Engineer: Which surface of the target does this nanobody cover?

Analyst: It covers a helical stretch and a neighbouring strand region of a DUF4286 family protein from Bacteroidales. Every structure and binding effect here is computed, and none is measured.

Engineer: The target sequence is MIVYNTTFHIHKDIVDECLEYLKNSYIPKASESGILYSPYLRRILDSRNEEGESFSVQFHTRDIDSLNEWVRKEGGALQQDLIGRYKEKIAGFSTLLEDIELPK

The starting nanobody is QVQLVESGGGSVQAGGSLRLSCAASGVTGSIFNMGWFRQAPGKQREFVAAIVAYTGSLYYADSVKGRFTITRDNAKNTMYLQMDSLKPEDTAVYYCNAYIFDRDGRLWQYWGQGTQVTVSS

In silico complex, binder last:
């Protein structure tokens, strides 16, 4: 199980609008096919400064090849729409996490 | 700074071949995947081929399957696209795309500036 986490830094002028876009458009579209599932949108604490604030959008996916399938078929267009909409006022990077099973 | 530089574009007659290269410089971590996209005038950018460096998996668009071959030289951080049996509809600007980890394990997306491929009848 892989967690696909993207950290977005969002310019202060558009934070509220961008969060609505993430909740109502980006996240539903990103998870529409079921390749990415179990979405979370989280505020990153102590990330606010004069330029903006950072947020985490997380999904689960089965494996690395599933993530790459999503990127090819769906993710590229969604990411282009996001960057086209907000341009230099949004930036981001991803972190890939692998689940480590915990004892019961 | 990571940069992707494409080369190998040019003009060729239908049925000919070209080999594109994409060299990644400034890489401090590992390459997650690399791929090729193309854009013809007035059309949307479309997927051509990719290699998932992490797993070795290869992917091709249906329109190029059997004609194009993607390969990678790990020692040089360079990806190649061998394009055989070229058709006029393959005419486009070809863009290198890559997802590359930095030294802190953050994954970033990069695009090259593009290289023109022109296939004449």
């Amino acid at each position: 199980m892989i967690v696909y986490n993207t950290t977005f830094h969002i310019h202060k002028d558009i934070v509220d609008e961008c969060l609505e876009y993430l909740k109502n458009s980006y996240i539903p579209k990103a998870s529409e096919s079921g390749i990415l599932y179990s979405p979370y949108l989280r505020r990153i604490l102590d990330s606010r400064n004069e330029e903006g604030e950072s947020f985490s959008v997380q999904f689960h996916t089965r494996d690395i090849d599933s993530l790459n399938e999503w990127v090819r078929k769906e993710g590229g267009a969604l990411q282009q729409d996001l960057i086209g909409r907000y341009k230099e006022k949004i930036a981001g990077f991803s972190t890939l996490l692998e689940d480590i099973e915990l004892p019961k | 700074q990571v940069q992707l530089v494409e080369s190998g574009g040019g003009s060729v007659q239908a049925g000919g071949s070209l080999r594109l290269s994409c060299a990644a410089s400034g890489v401090t971590g590992s390459i997650f995947n690399m791929g090729w996209f193309r854009q013809a005038p007035g059309k949307q950018r479309e997927f051509v081929a990719a290699i998932v460096a992490y797993t070795g998996s290869l992917y091709y668009a249906d329109s190029v399957k059997g004609r194009f071959t993607i390969t990678r030289d790990n020692a040089k951080n360079t990806m190649y696209l061998q394009m055989d049996s070229l058709k006029p509809e393959d005419t486009a600007v070809y863009y290198c795309n890559a997802y590359i980890f930095d030294r802190d394990g953050r994954l970033w997306q990069y695009w090259g500036q593009g290289t023109q491929v022109t296939v004449s009848s």

With each chain numbered sequentially, without an antibody scheme, what touches what?

Analyst: The binder's CDR1 and CDR2 lie mainly against the target's helical residues I64, D65, N68 and R72. CDR3 reaches from the target's V71 to its strand residues F93, S94 and L96.

Engineer: Would you expect S57F/R106V to destabilise the complex?

Analyst: Yes, it is likely much less stable. The binder's S57, in CDR2, hydrogen-bonds to the target's D65, and R106, in CDR3, rests against the target's F93. Phenylalanine cannot make that bond and valine has less reach, but the variant has no reliable placement, so neither mutation can be singled out.

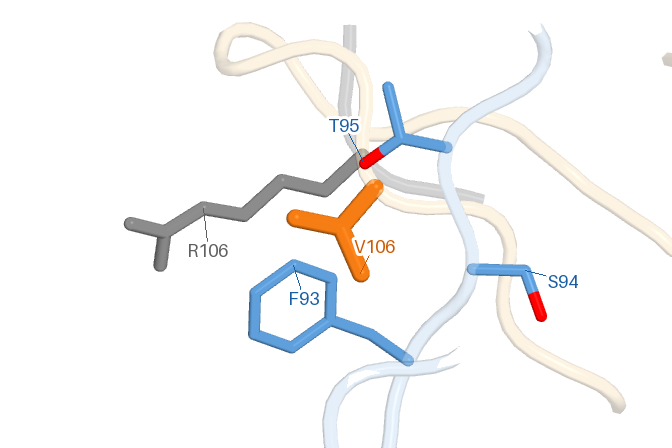
R106V near target F93, S94 and T95, with the variant overlaid on the earlier pose, the old side chain gray, the new one orange and target residues blue. Dashes in these pictures mark polar contacts in a single prediction; some don't hold up in repeat predictions, and the text doesn't count them.

Engineer: Does Q109I make the binder stick better?

Analyst: Yes, it improves predicted binding. In CDR3, the binder's Q109 only grazes the target's Q79, whereas isoleucine settles against it. A branched hydrocarbon may fit the nonpolar part of that side chain better. This candidate becomes the working design.

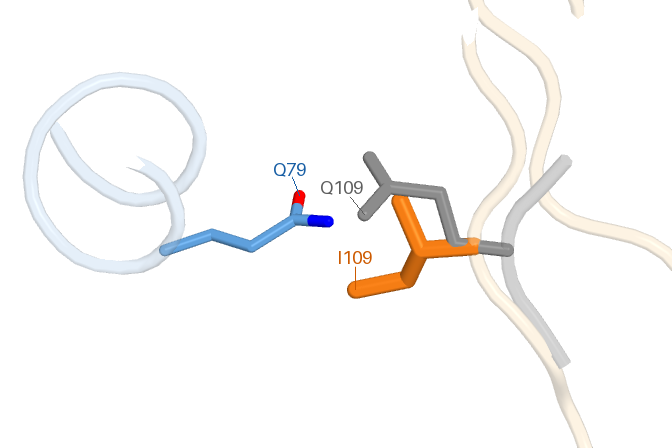
Q109I beside target Q79.

Engineer: Can Y99F/F101L out-bind the working design?

Analyst: No, it is predicted to fall far short. In CDR3, Y99 leans on the target's V71 and F101 on its L96. The mutations remove a hydroxyl and an aromatic ring, respectively. Either loss could matter, and the modelled complex is too uncertain to separate them.

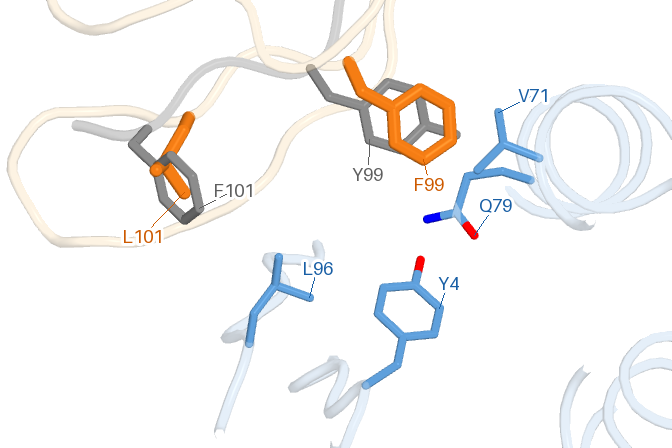
Y99F/F101L with target Y4, V71, Q79 and L96.

Engineer: Is the A50L/R106G variant going to bind worse?

Analyst: Yes, far worse in the prediction. The binder's A50, in CDR2, just brushes the target's R72, and leucine puts nonpolar bulk near that charge. Glycine removes the side chain lying against the target's F93 and may loosen CDR3. No dependable pose emerges, so both remain suspects.

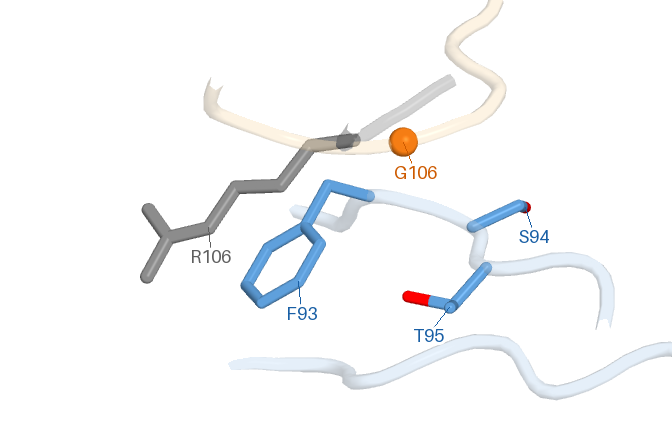
R106G near target F93, S94 and T95.

Engineer: Would you expect L107M to destabilise the complex?

Analyst: No, stability likely stays the same. The binder's L107, in CDR3, forms a backbone-to-backbone hydrogen bond with the target's S94 and nestles against S94 and L96. Methionine, similarly hydrophobic and close in size, preserves all of this. The working design keeps leucine.

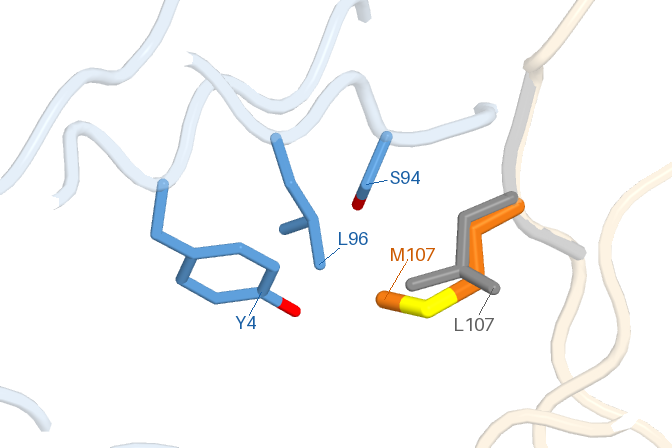
L107M with target Y4, S94 and L96.

Engineer: Does Y99L help the binder stick?

Analyst: No, predicted binding is much worse. Tyrosine sits firmly against the target's V71, while leucine scarcely reaches it. Being hydrophobic is apparently not enough here, and the ring's shape or its polar tip may matter.

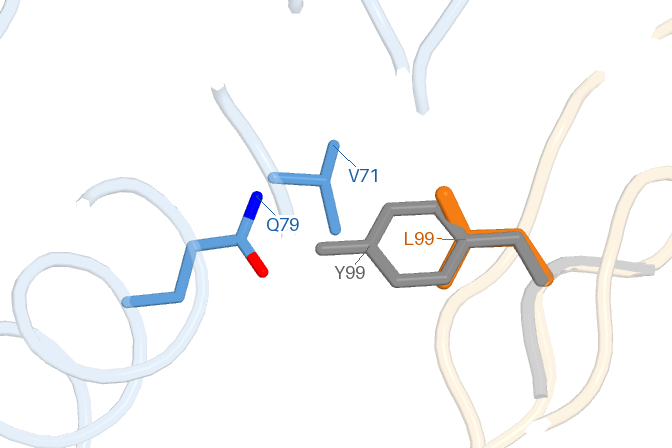
Y99L with target V71 and Q79.

Engineer: Can V52W/I109L out-bind the working design?

Analyst: No, it is expected to fall well short. The binder's V52, in CDR2, lies against the target's N68, where tryptophan may be too large. Leucine also reshapes the side chain facing the target's Q79. With no trustworthy pose, crowding is only a guess.

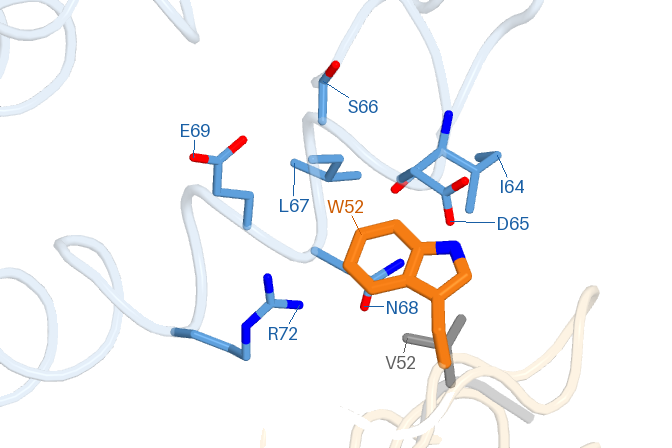
V52W overlaid on the earlier pose, with target I64, D65, N68 and R72 among the residues drawn.

Engineer: Is L107S going to bind worse?

Analyst: Yes, it is predicted to be far worse, and the complex no longer takes a clear form. Serine could in principle keep the backbone bond to the target's S94, but it offers little hydrophobic surface to L96. That suggests the side chain helps hold the loop on the strand.

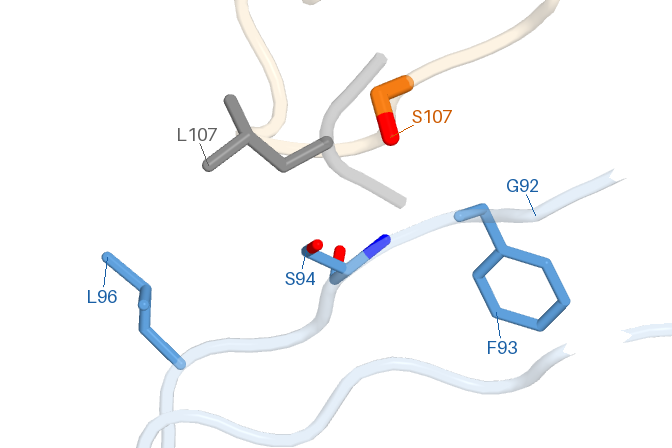
L107S near target G92, F93, S94 and L96.

Engineer: Would you expect L107Y to destabilise the complex?

Analyst: Yes, it is likely destabilised severely. Leucine's contacts with the target's S94 and L96 give way to an uncertain arrangement. Tyrosine has ample bulk, so its rigid ring or its hydroxyl may be the poor fit.

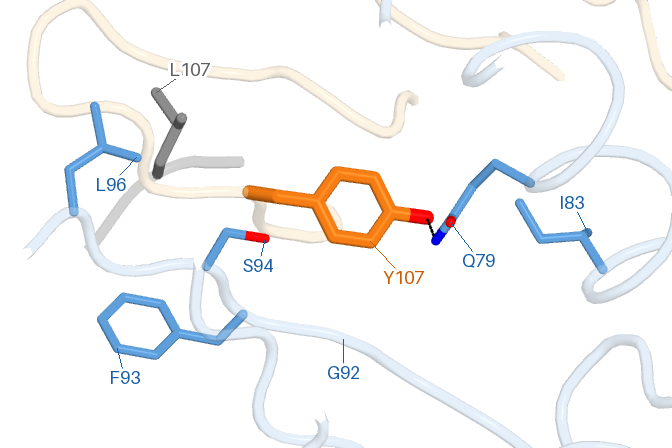
L107Y with target Q79, I83, G92, F93, S94 and L96.

Engineer: Does L107M/I109D make the binder stick better?

Analyst: No, modelled binding is much worse. Methionine again keeps the strand contacts, but aspartate hardly meets the target's Q79. Since L107M alone is neutral, the short, charged residue at 109 is the probable cause. The binder's T55 and S57 gain contacts with the target's I64 and D65, without making up the loss.

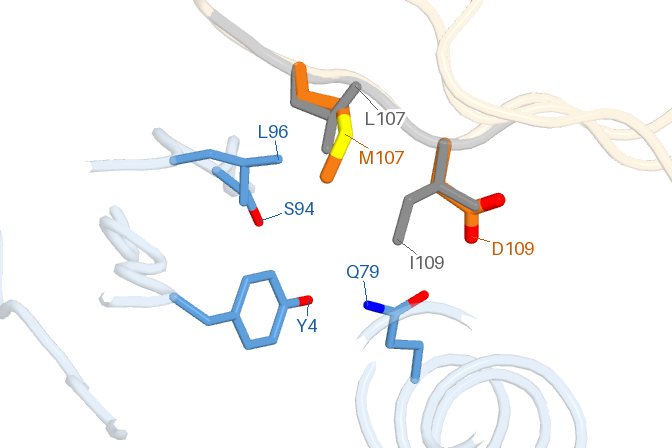
L107M/I109D with target Y4, Q79, S94 and L96.

Engineer: Can A50Q/W108Y out-bind the working design?

Analyst: Yes, by a wide predicted margin. Where alanine only skims the target's R72, glutamine lies along it and forms a hydrogen bond, as an amide oxygen readily can with arginine. In CDR3, tyrosine keeps tryptophan's contact with the target's F93. The new bond is an attractive explanation, but the mutations come together, so neither earns sole credit. Both join I109 in the working design.

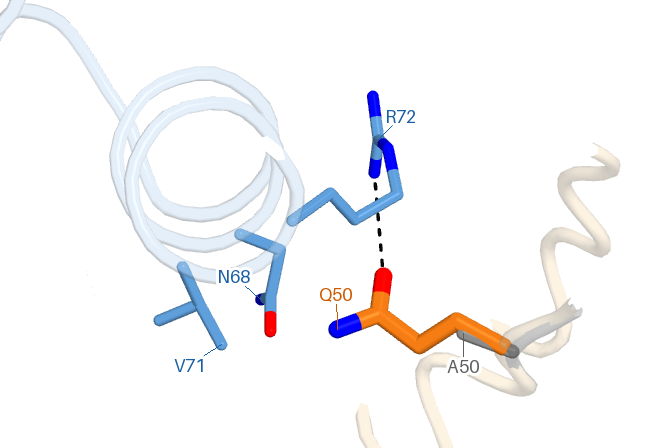
A50Q with target N68, V71 and R72.

Engineer: Is F32M/Y108D going to bind worse?

Analyst: No, it is predicted to bind about equally. In CDR1, methionine keeps F32's contacts with the target's I64, L67 and N68 but loses L96. Aspartate at 108 gives up the close fit to F93 and only brushes that strand.

Elsewhere, the binder's F37 and W111 meet the target's G76, and the hydrogen bond to the target's Q79 passes from W111 to Y99. These shifts may offset the losses. The working design is unchanged.

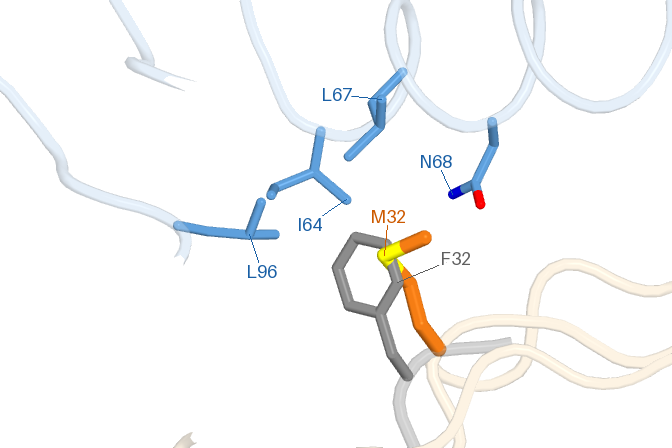
F32M with target I64, L67, N68 and L96.

Engineer: Would you expect I109Q, which restores the starting residue, to destabilise the complex?

Analyst: Yes, it is likely much less stable. Glutamine still contacts the target's Q79 and even hydrogen-bonds to it, while the binder's framework residue W111 loses its own bond to Q79 and touches G76. That loss also occurs in the previous tie, so the contacts don't fully explain the drop. Still, isoleucine is favored over glutamine in both backgrounds.

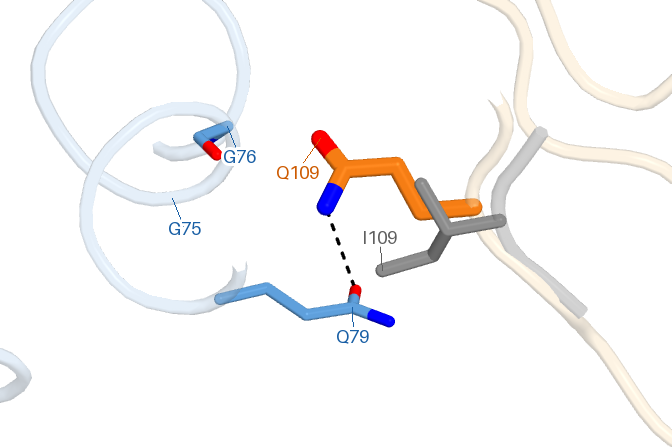
I109Q with target G75, G76 and Q79.

Engineer: Does Y99H make the binder stick better?

Analyst: No, predicted binding stays roughly where it is. Histidine keeps the contact with the target's V71. The binder's W111 trades its bond to Q79 for contacts with the target's G76 and Q80, and F37 also meets G76. Given the leucine result, a flat ring with a polar group seems to suit position 99. Tyrosine stays.

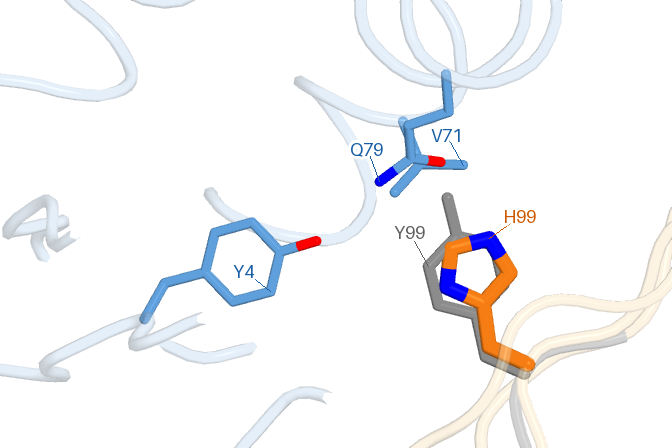
Y99H with target Y4, V71 and Q79.

Engineer: Can Q50K/Y54D out-bind the working design?

Analyst: No, the prediction puts it far behind. Lysine still lies against the target's R72, but hydrogen-bonds to the backbone of N68 instead, and brings like charges together. In CDR2, aspartate loses Y54's contact with the target's hydrophobic I64. The bond to Q79 also moves from the binder's W111 to Y99. Either mutation could account for the decline.

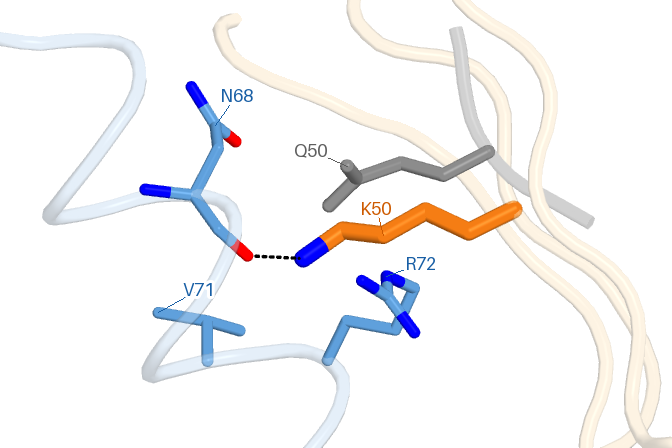
Q50K with target N68, V71 and R72.

Engineer: Is L107H going to bind worse?

Analyst: Yes, it is expected to be far worse, with no convincing placement on the target. Histidine puts a polar ring where leucine meets the target's S94 and L96. Together with serine, tyrosine and methionine, this suggests a preference for a medium-sized, nonaromatic hydrophobic side chain.

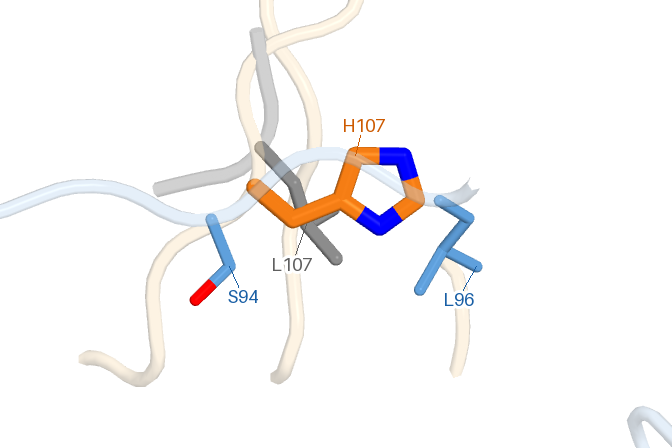
L107H beside target S94 and L96.

Engineer: Would you expect Y54W/Y108Q to destabilise the complex?

Analyst: Yes, it is likely destabilised substantially. Yet tryptophan still meets the target's I64, glutamine still meets its F93, and the binder's F37 and W111 gain contact with G76. The contacts don't explain this result or show which mutation is responsible.

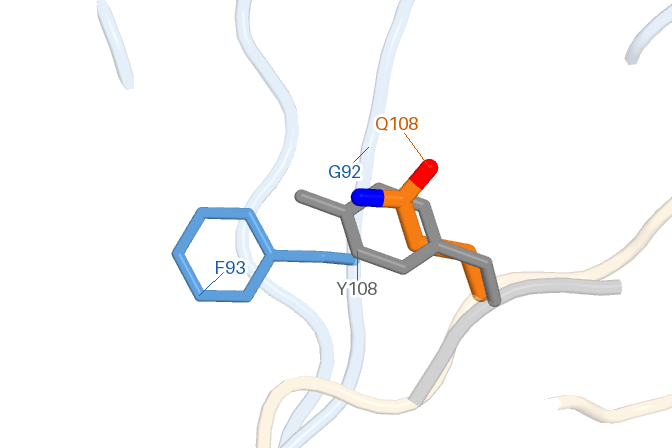
Y108Q with target G92 and F93.

Engineer: Does L107F/Y108N make the binder stick better?

Analyst: No, predicted binding is much worse. Phenylalanine keeps leucine's backbone bond and strand contacts, and also reaches the target's Y4 and L67. Asparagine, however, only skims G92, F93 and S94, and the binder's Y54 leaves the target's I64. The larger ring may shift the binder, though the asparagine could also contribute.

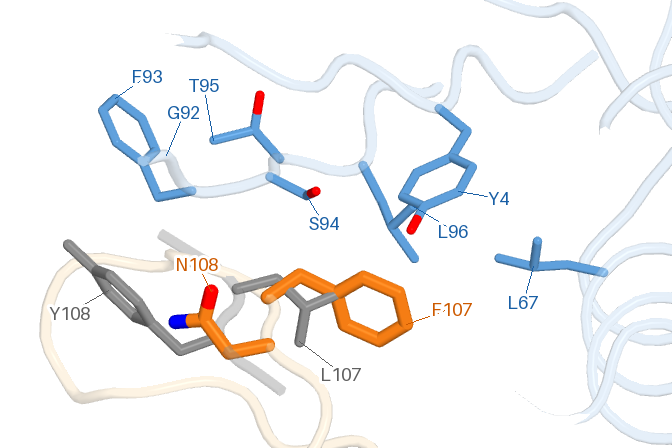
L107F/Y108N with target Y4, L67, F93, S94 and L96 among the residues drawn.

Engineer: Which design comes out best overall?

Analyst: The working design, carrying A50Q/W108Y/Q109I. It is predicted to bind far better than the start, and its interface is modelled with confidence.

Its sequence is QVQLVESGGGSVQAGGSLRLSCAASGVTGSIFNMGWFRQAPGKQREFVAQIVAYTGSLYYADSVKGRFTITRDNAKNTMYLQMDSLKPEDTAVYYCNAYIFDRDGRLYIYWGQGTQVTVSS

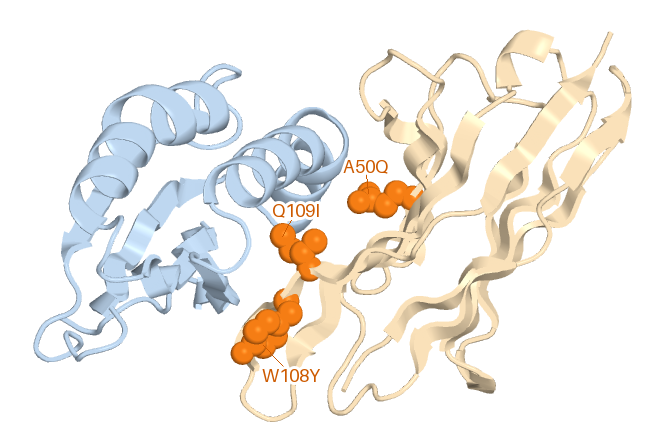
The whole final complex, with the target pale blue, the binder pale orange and the side chains that differ from the start as orange spheres.

Engineer: What does this target want from a binder?

Analyst: Along the helical surface, the predictions favor a neutral hydrogen-bonding partner for the target's R72, supplied by the binder's Q50 with F47 and Y59 alongside. The binder's F32 and Y54 cover the target's I64, while N33 and a compact V52 meet N68. Position 99 suits tyrosine or histidine against V71, and 109 suits isoleucine against Q79.

On the strand, they favor leucine or methionine at binder position 107, with its backbone bonded to the target's S94 and its side chain against L96, which F101 also touches. The binder's R106 and Y108 flank F93. Both candidates that replace R106 fare badly, though each has a second mutation, and 108 may be more forgiving, since one candidate with aspartate there ties.

The predictions argue most clearly against serine, histidine or tyrosine at 107, leucine at 99, and glutamine or probably aspartate at 109. More tentatively, they disfavor bulk at 52 and a positive charge beside the target's R72. A new contact or hydrogen bond does not by itself mean stronger predicted binding.